The target was fatty-acid oxidation protein subunit alpha from Bacteroidota.

Target sequence: MEKLTRYQDAVINFMRRYVAETSQEIYHDEVQRRVLIDRENNSFQLLSSGWRGNHYLFGPIFHFDLIDGKIWIQCNNTEREIVDELMADGVDRQDIVLGFVAPAARAFSGFAVA

Starting minibinder sequence: MNEKKMIDLTEQLRHKAVEYKILVTAYLKAVGKGDSKEKILYIAEKMAPAGEEMISIIEQLIQVVKEDN

Predicted starting complex, target first:
Amino acid sequence: MEKLTRYQDAVINFMRRYVAETSQEIYHDEVQRRVLIDRENNSFQLLSSGWRGNHYLFGPIFHFDLIDGKIWIQCNNTEREIVDELMADGVDRQDIVLGFVAPAARAFSGFAVA
Amino acid sequence: MNEKKMIDLTEQLRHKAVEYKILVTAYLKAVGKGDSKEKILYIAEKMAPAGEEMISIIEQLIQVVKEDN
């Protein structure tokens, strides 16, 4: 389980780093961003919630599931290159799945299919 | 007014655009390397529905913007 814990830490650290690096961009909004950590079920999310002016925002910025030793990127609502940052933190390319990409297209991504 | 719908559609577009770029890149590499006709056709056949979905999402975004008054 050392690999599992390392991969959990990689996605958690990525999300915390993202929040820290982007904190000035939403200084005056009532929108909160919460890093949701469920190590038991291997599910990790950065959730955005709150009011931006007259508009209520509620939804994931990122979502990751760890399934069978691989990191599934289920959601990326930013311009960040998540795969590059995960690989820089020691995640093997073949342990990353672009979950939001249709299965047939994943074969061409350079990452794992499943 | 429909900010949530615009955000949802923008997310869908973002994800589909990544998928489409993957397929286009694979197509261009296969053509440039002279890969088999069968492989080139397979990739092209996946590009078409991905492109159709992007157009559908864009059309919905346009409609949301037009209704935003």

The structures here were computed, so every effect on binding is a prediction, not a measurement.

The first step was H15I/E19I, and predicted binding strength seemed lower than for the starting design. Both mutations replaced a polar side chain on the binder's first helix with a branched hydrophobic one. Neither design could be placed reliably on the target, so no contact explained the drop. The starting sequence remained the template, the best design so far and the basis for the next step.

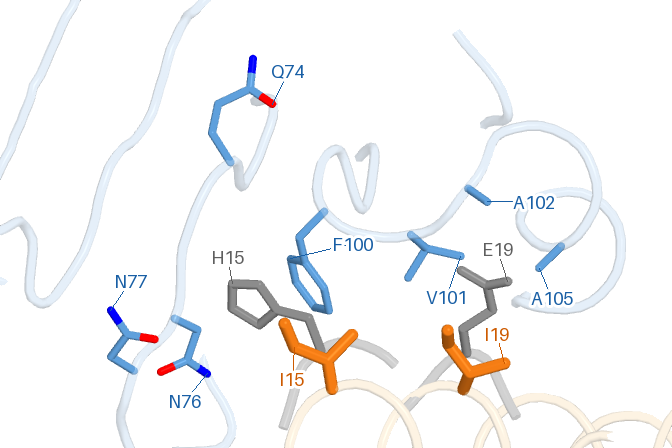
H15I/E19I, with old side chains in gray, new ones in orange and target residues, including Asn76, Phe100 and Ala102, in blue. These views use one predicted model apiece and draw its polar contacts as dashes; the text counts only contacts that most of the models share.

Next came I43S/K46R on the second helix, and the predicted call was reduced binding. A hydrophobic side chain became small and polar, while one positive residue replaced another. The binder's placement was still uncertain, leaving the cause open.

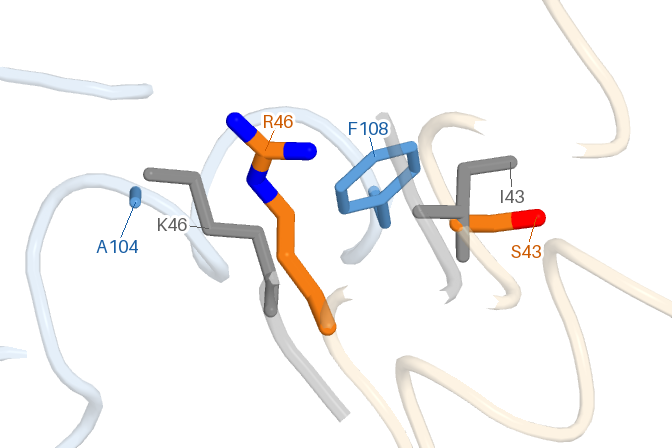
I43S/K46R with target residues Ala104 and Phe108.

Carrying K4Q/E11N, the modeled complex appeared more stable than with the template, and the binder now had a well-defined position. On the first helix, Gln4 hydrogen-bonded to the backbone of target Phe58, and Asn11 rested against target Asn77. Neutral amides may have suited these spots better than the original charges, though neither mutation was tested alone. This variant became the template.

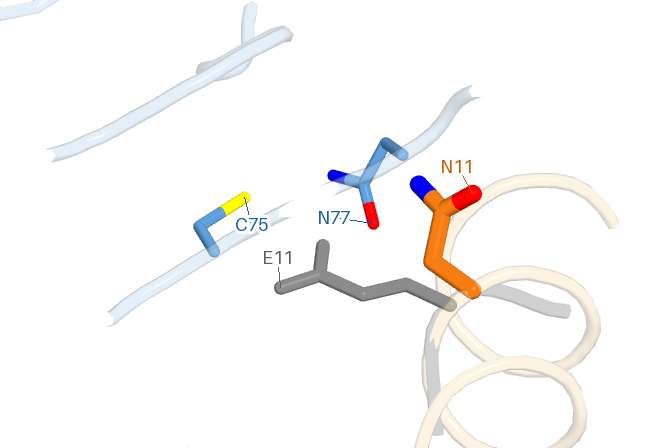
E11N with target residues Cys75 and Asn77.

The E3S/R14H variant looked like a worse binder than the template in the predictions. Binder Glu3 had formed a salt bridge with target Arg52, whereas serine only grazed target His55. Binder Arg14 had paired with target Glu79 and contacted Asn77 and Thr78 in the same loop; histidine bonded to the backbone of target Asn76 instead. Losing the charge pairs probably outweighed that new bond.

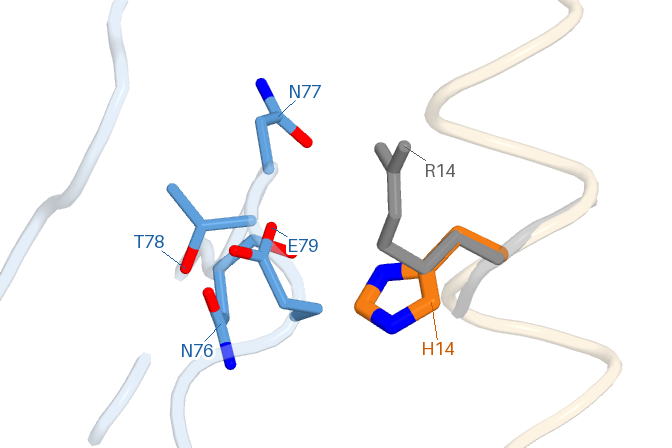
R14H with the target stretch from Asn76 to Glu79.

Predicted binding strength for M1D seemed far higher than for the template. At the binder's N-terminus, methionine had only brushed target Asn54 and His55. Aspartate settled against His55 and hydrogen-bonded to it, suggesting that a short acceptor was a better partner for the histidine than a flexible, oily chain. The mutation was carried forward.

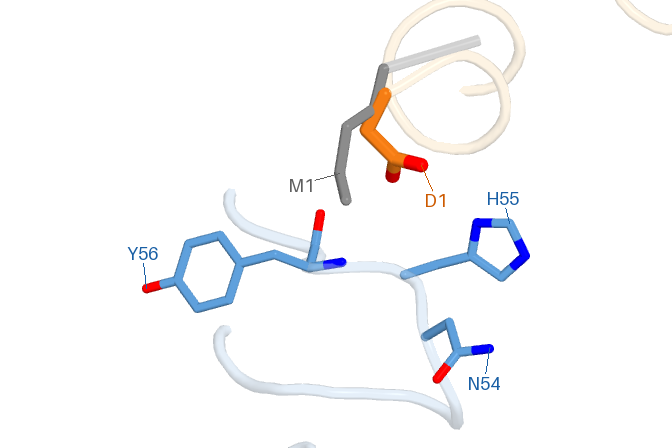
M1D with target residues Asn54, His55 and Tyr56.

For I7T, the predicted call was essentially no change in binding. Ile7, on the binder's first helix, had leaned on target Leu57, and the smaller, more polar threonine made no lasting contact. That hydrophobic contact apparently contributed little. The template kept isoleucine.

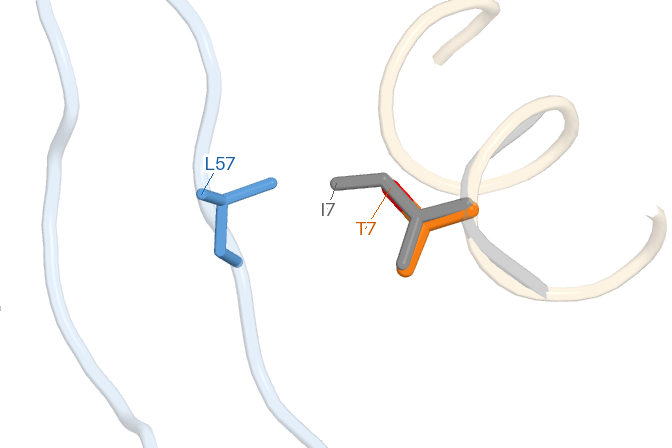
I7T with target residue Leu57.

With K33N/K39D/K46L, the modeled complex appeared more stable than with the template. Binder positions 33 and 39 had no persistent target contact before or after. On the second helix, Lys46 had touched target Ala104, while leucine reached both Ala104 and Phe108, although binder Leu23 lost contact with that ring. A hydrophobic residue meeting a hydrophobic patch was a plausible explanation, but this step did not isolate it. All three mutations joined the template.

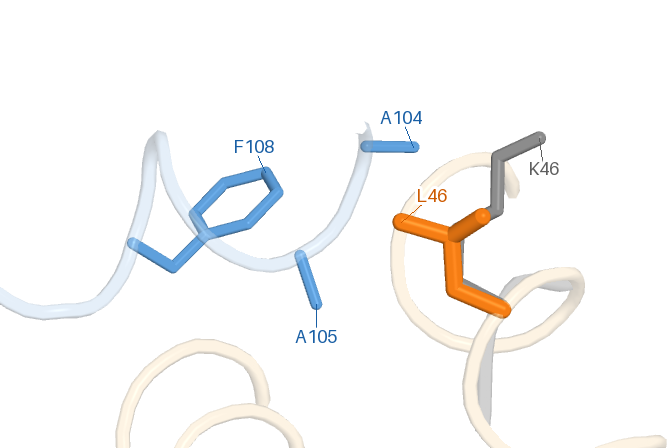
K46L with target residues Ala104, Ala105 and Phe108.

The H15L/A26W variant was predicted to be a much worse binder than the template. Binder His15 had hydrogen-bonded to target Asn77 and the Asn76 backbone; leucine stayed against target Phe100 but could not make those bonds. Farther along the first helix, Trp26 kept alanine's contact with target Phe108 and added a bond to its backbone. Binder Ile7 also slipped off target Leu57. Lost polarity at 15, added bulk at 26, or both could have been responsible.

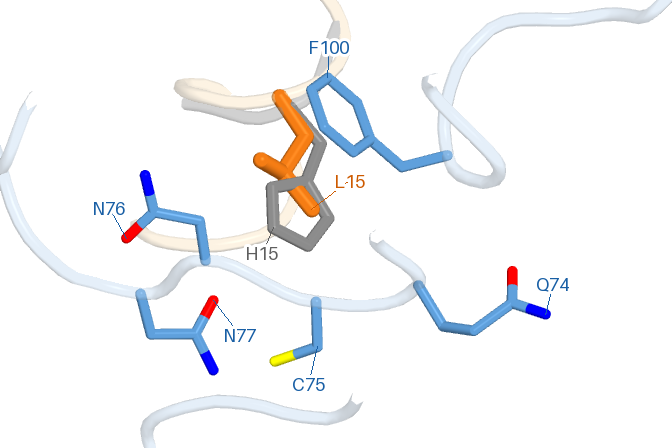
H15L with target residues including Asn76, Asn77 and Phe100.

Computed binding strength for M6K/Y27F/D39K seemed level with the template. None of these binder positions, spread over both helices, engaged the target steadily with either side chain. That probably explained why even a charge reversal made so little difference, and the template stood.

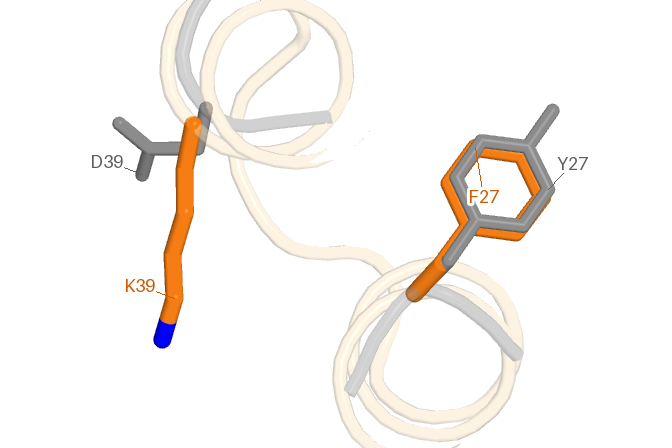
Y27F and D39K, with no target residue near enough to draw.

The next step was E3D/Q4R/E19D, and the predicted call was sharply reduced binding. Binder Asp3 hydrogen-bonded to target His55 but gave up the Arg52 salt bridge. Binder Arg4 lost glutamine's bond to the target's Phe58 backbone. At binder position 19, aspartate kept the bond to the target's Ala102 backbone and the contact with Val101, but no longer packed against Ala102 or Ala105. Aspartate is one carbon shorter than glutamate, so reach may have mattered, although Q4R could also have driven the loss.

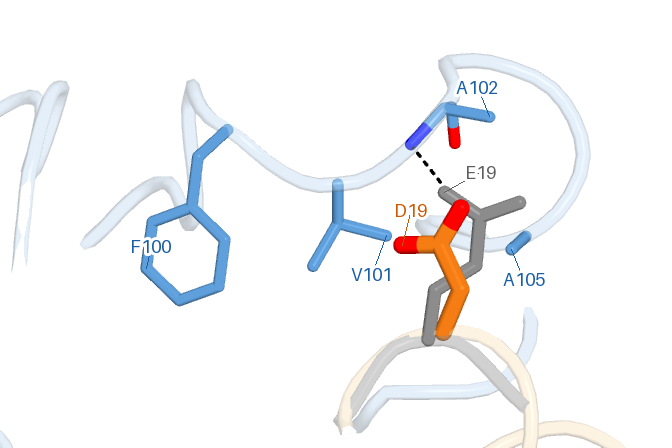
E19D with target residues Phe100, Val101, Ala102 and Ala105.

Carrying D39K/P49A/Q63E, the modeled complex appeared as stable as with the template. All three sat on the binder's second helix, where Lys39 now just skimmed target Phe108 and the others stayed out of the interface. Replacing proline with alanine often steadies a helix, but no benefit showed here, and the mutations were set aside.

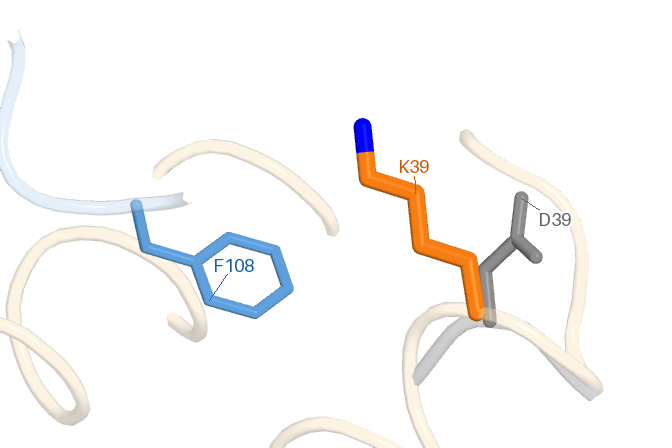
D39K with target residue Phe108.

The K66E variant looked like neither a better nor a worse binder than the template in the predictions. Near the end of the second helix, neither lysine nor glutamate held on to the target, which fit the neutral result. Lysine stayed.

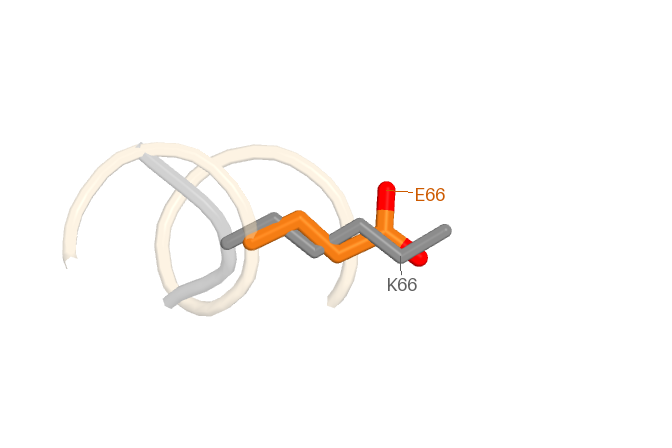
K66E, with no target residue close enough to show.

Predicted binding strength for H15Q/Q60E seemed level with the template. Binder Gln15 preserved histidine's bond to the target's Asn76 backbone and its contact with Phe100, while letting go of Cys75 and Asn77. Binder position 60 remained outside the interface. Glutamine looked like an adequate polar substitute, but the template did not change.

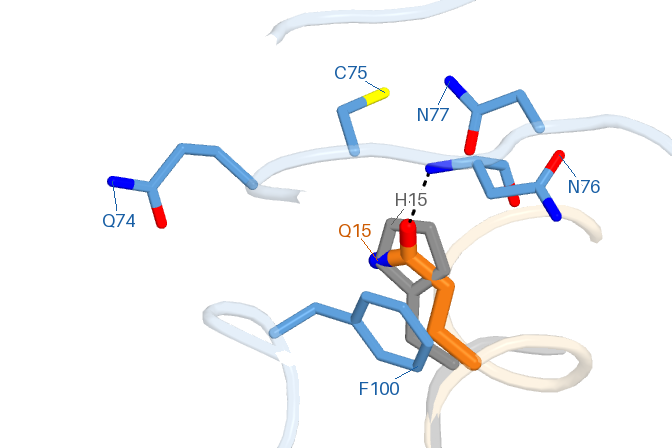
H15Q with target residues including Cys75, Asn76, Asn77 and Phe100.

For Q4E/N11H/E19D, the predicted call was much weaker binding. Binder Glu4 lost the contact with target Leu57 and the bond to the Phe58 backbone, perhaps because glutamate lacks glutamine's hydrogen-bond donor. Binder Asp19 still bonded to the backbone of target Ala102 but lost the surrounding packing. Binder His11 gained a hydrogen bond to target Asn77, while binder Arg14 stopped packing there. The share owed to each mutation was unclear.

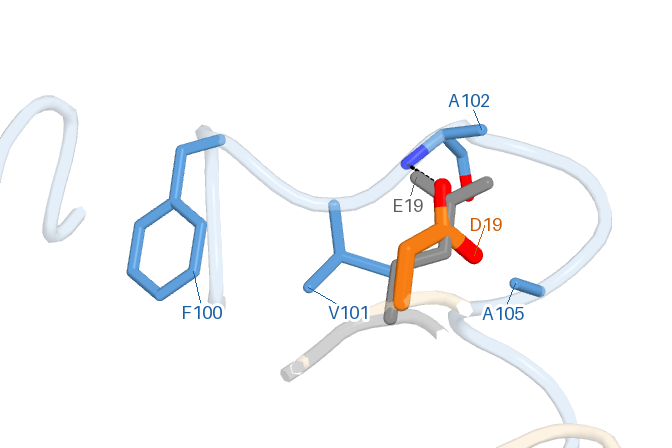
E19D with the target's Phe100, Val101, Ala102 and Ala105.

With H15S alone, the modeled complex appeared about as stable as with the template. Serine gave up histidine's hydrogen bonds and only grazed target Asn76 and Phe100, and binder Arg14 no longer packed against target Asn77. The contacts did not explain this tolerance, which suggested that binder His15 was less essential than it looked. It nevertheless stayed in the template.

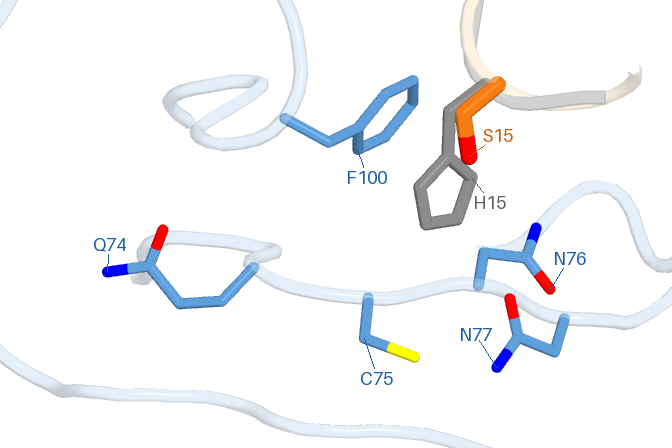
H15S with target residues Gln74 through Asn77 and Phe100.

The N11Q/H15A variant looked like a worse binder than the template in the models. Binder Gln11 lay against target Asn77 as asparagine had, while binder Ala15 kept only a faint contact with target Phe100. Binder Arg14 again lost its packing against Asn77. Since serine had been tolerated with similar losses, the cost may have come from having no polar group at 15 or from the longer side chain at 11.

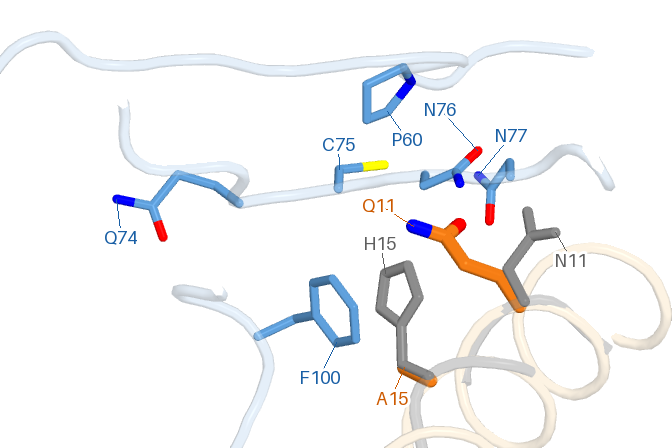
N11Q/H15A with target residues including Pro60, Asn76, Asn77 and Phe100.

Predicted binding strength for E3Y/E19R seemed far lower than for the template. Binder Tyr3 offered target Arg52 a hydrogen bond in place of a salt bridge. Binder Arg19 still lay along target Val101 and Ala105 but lost the bond to the Ala102 backbone, as would be expected if that site needed an acceptor. Binder Gln4 also lost its bond to target Phe58. Fresh hydrophobic contacts from binder Ile22 and Leu23 apparently could not compensate.

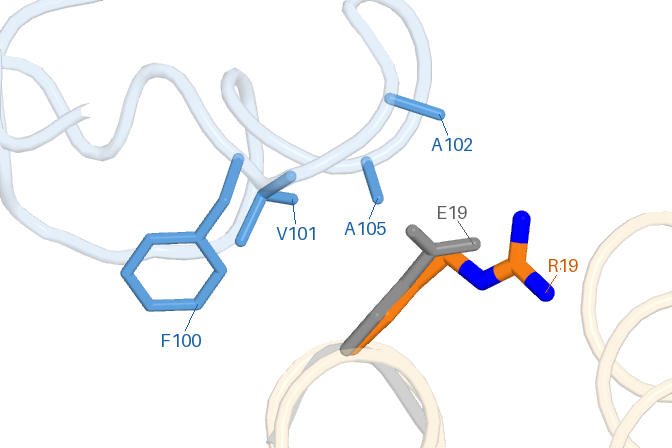
E19R with target residues Phe100, Val101, Ala102 and Ala105.

Then came Q4V/L46W, and the predicted call was a large loss of binding. Binder Val4 could not reproduce glutamine's bond to the target's Phe58 backbone and merely brushed Tyr56. Binder Trp46 kept leucine's contact with target Ala104 but lost Phe108, which binder Leu23 touched instead. The larger side chain had not extended the packing at 46, and either end of the interface could have accounted for the drop.

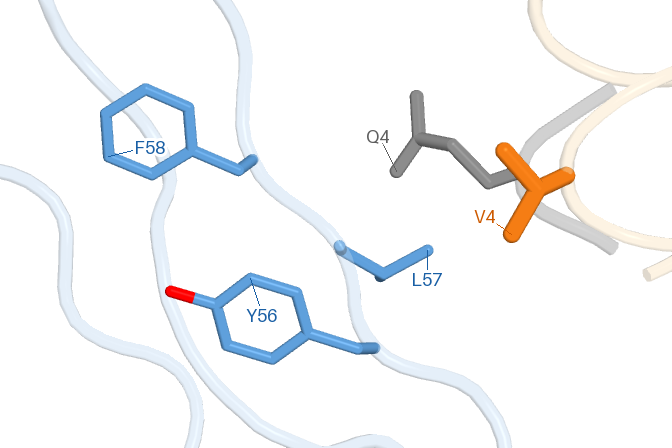
Q4V with target residues Tyr56, Leu57 and Phe58.

Carrying I7F/I22G, the modeled complex appeared far less stable than with the template. Binder Phe7 moved from target Leu57 to Gly59 and Asn77. Binder Ile22 had nestled against target Phe108 and Ser109, whereas glycine scarcely reached the ring. Target Asn77 also switched hydrogen-bond partners, from binder His15 to Arg14. Glycine may have left a gap and loosened the first helix, though the bulkier residue at 7 could have contributed.

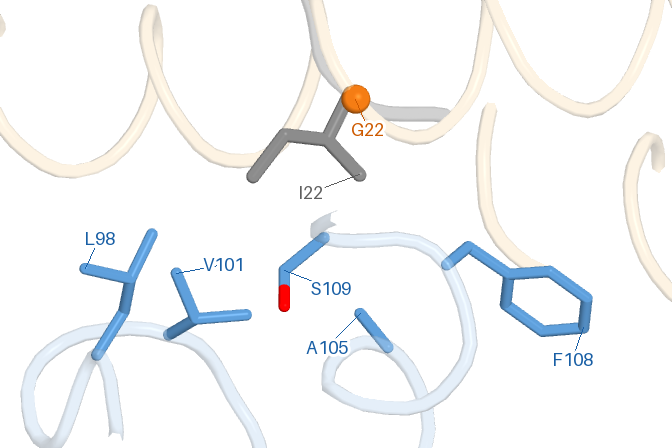
I22G with target residues including Val101, Ala105, Phe108 and Ser109.

The best design overall was therefore the template carrying M1D/K4Q/E11N/K33N/K39D/K46L. It had a confidently modeled interface and was predicted to bind far better than the start.

Final sequence: DNEQKMIDLTNQLRHKAVEYKILVTAYLKAVGNGDSKEDILYIAELMAPAGEEMISIIEQLIQVVKEDN

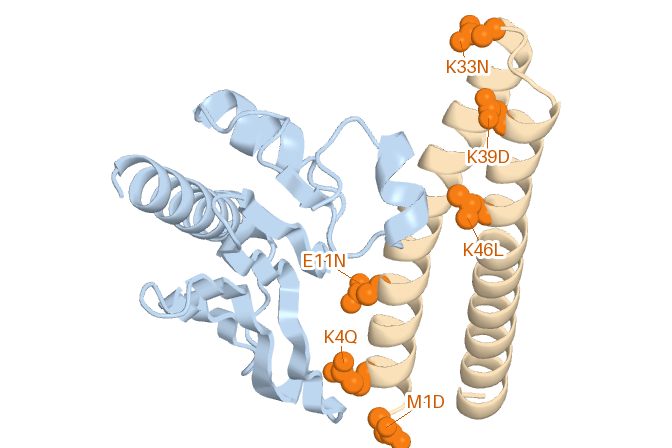
The whole final complex, with the target in pale blue, the binder in pale orange and side chains that differ from the start as orange spheres.

For this target, the predictions favored a binder with a polar, acidic N-terminal end. Asp1 against target His55 was the clearest case, since that mutation alone brought a large predicted gain. Beside it, the preferred arrangement had binder Glu3 paired with target Arg52 and the neutral amide of binder Gln4 bonded to the target's Phe58 backbone.

Along the middle of the first helix, the favored design placed Asn11 against target Asn77, a positive Arg14 opposite target Glu79, and Val18 on target Phe100. Binder position 15 accepted histidine, glutamine or serine, while variants with nonpolar residues there fared worse, always alongside another mutation. Binder Glu19 supplied both an acceptor for the target's Ala102 backbone and enough length to lie against Val101 and Ala105. Beyond that, the models favored hydrophobic cover for the target helix, with binder Ile22, Ala26, Tyr42, Ile43 and Leu46 around target Phe108, and binder Leu23 on target Ala105.

The predictions argued against shortening or replacing the binder's glutamates at 3 and 19, giving up Gln4 or Arg14, putting glycine at 22, or introducing tryptophan at 26 or 46, though each of these warnings came from combined mutations. There was more freedom at binder position 7, which tolerated threonine, and at positions 6, 27, 39, 49, 60, 63 and 66, which had little or no contact with the target.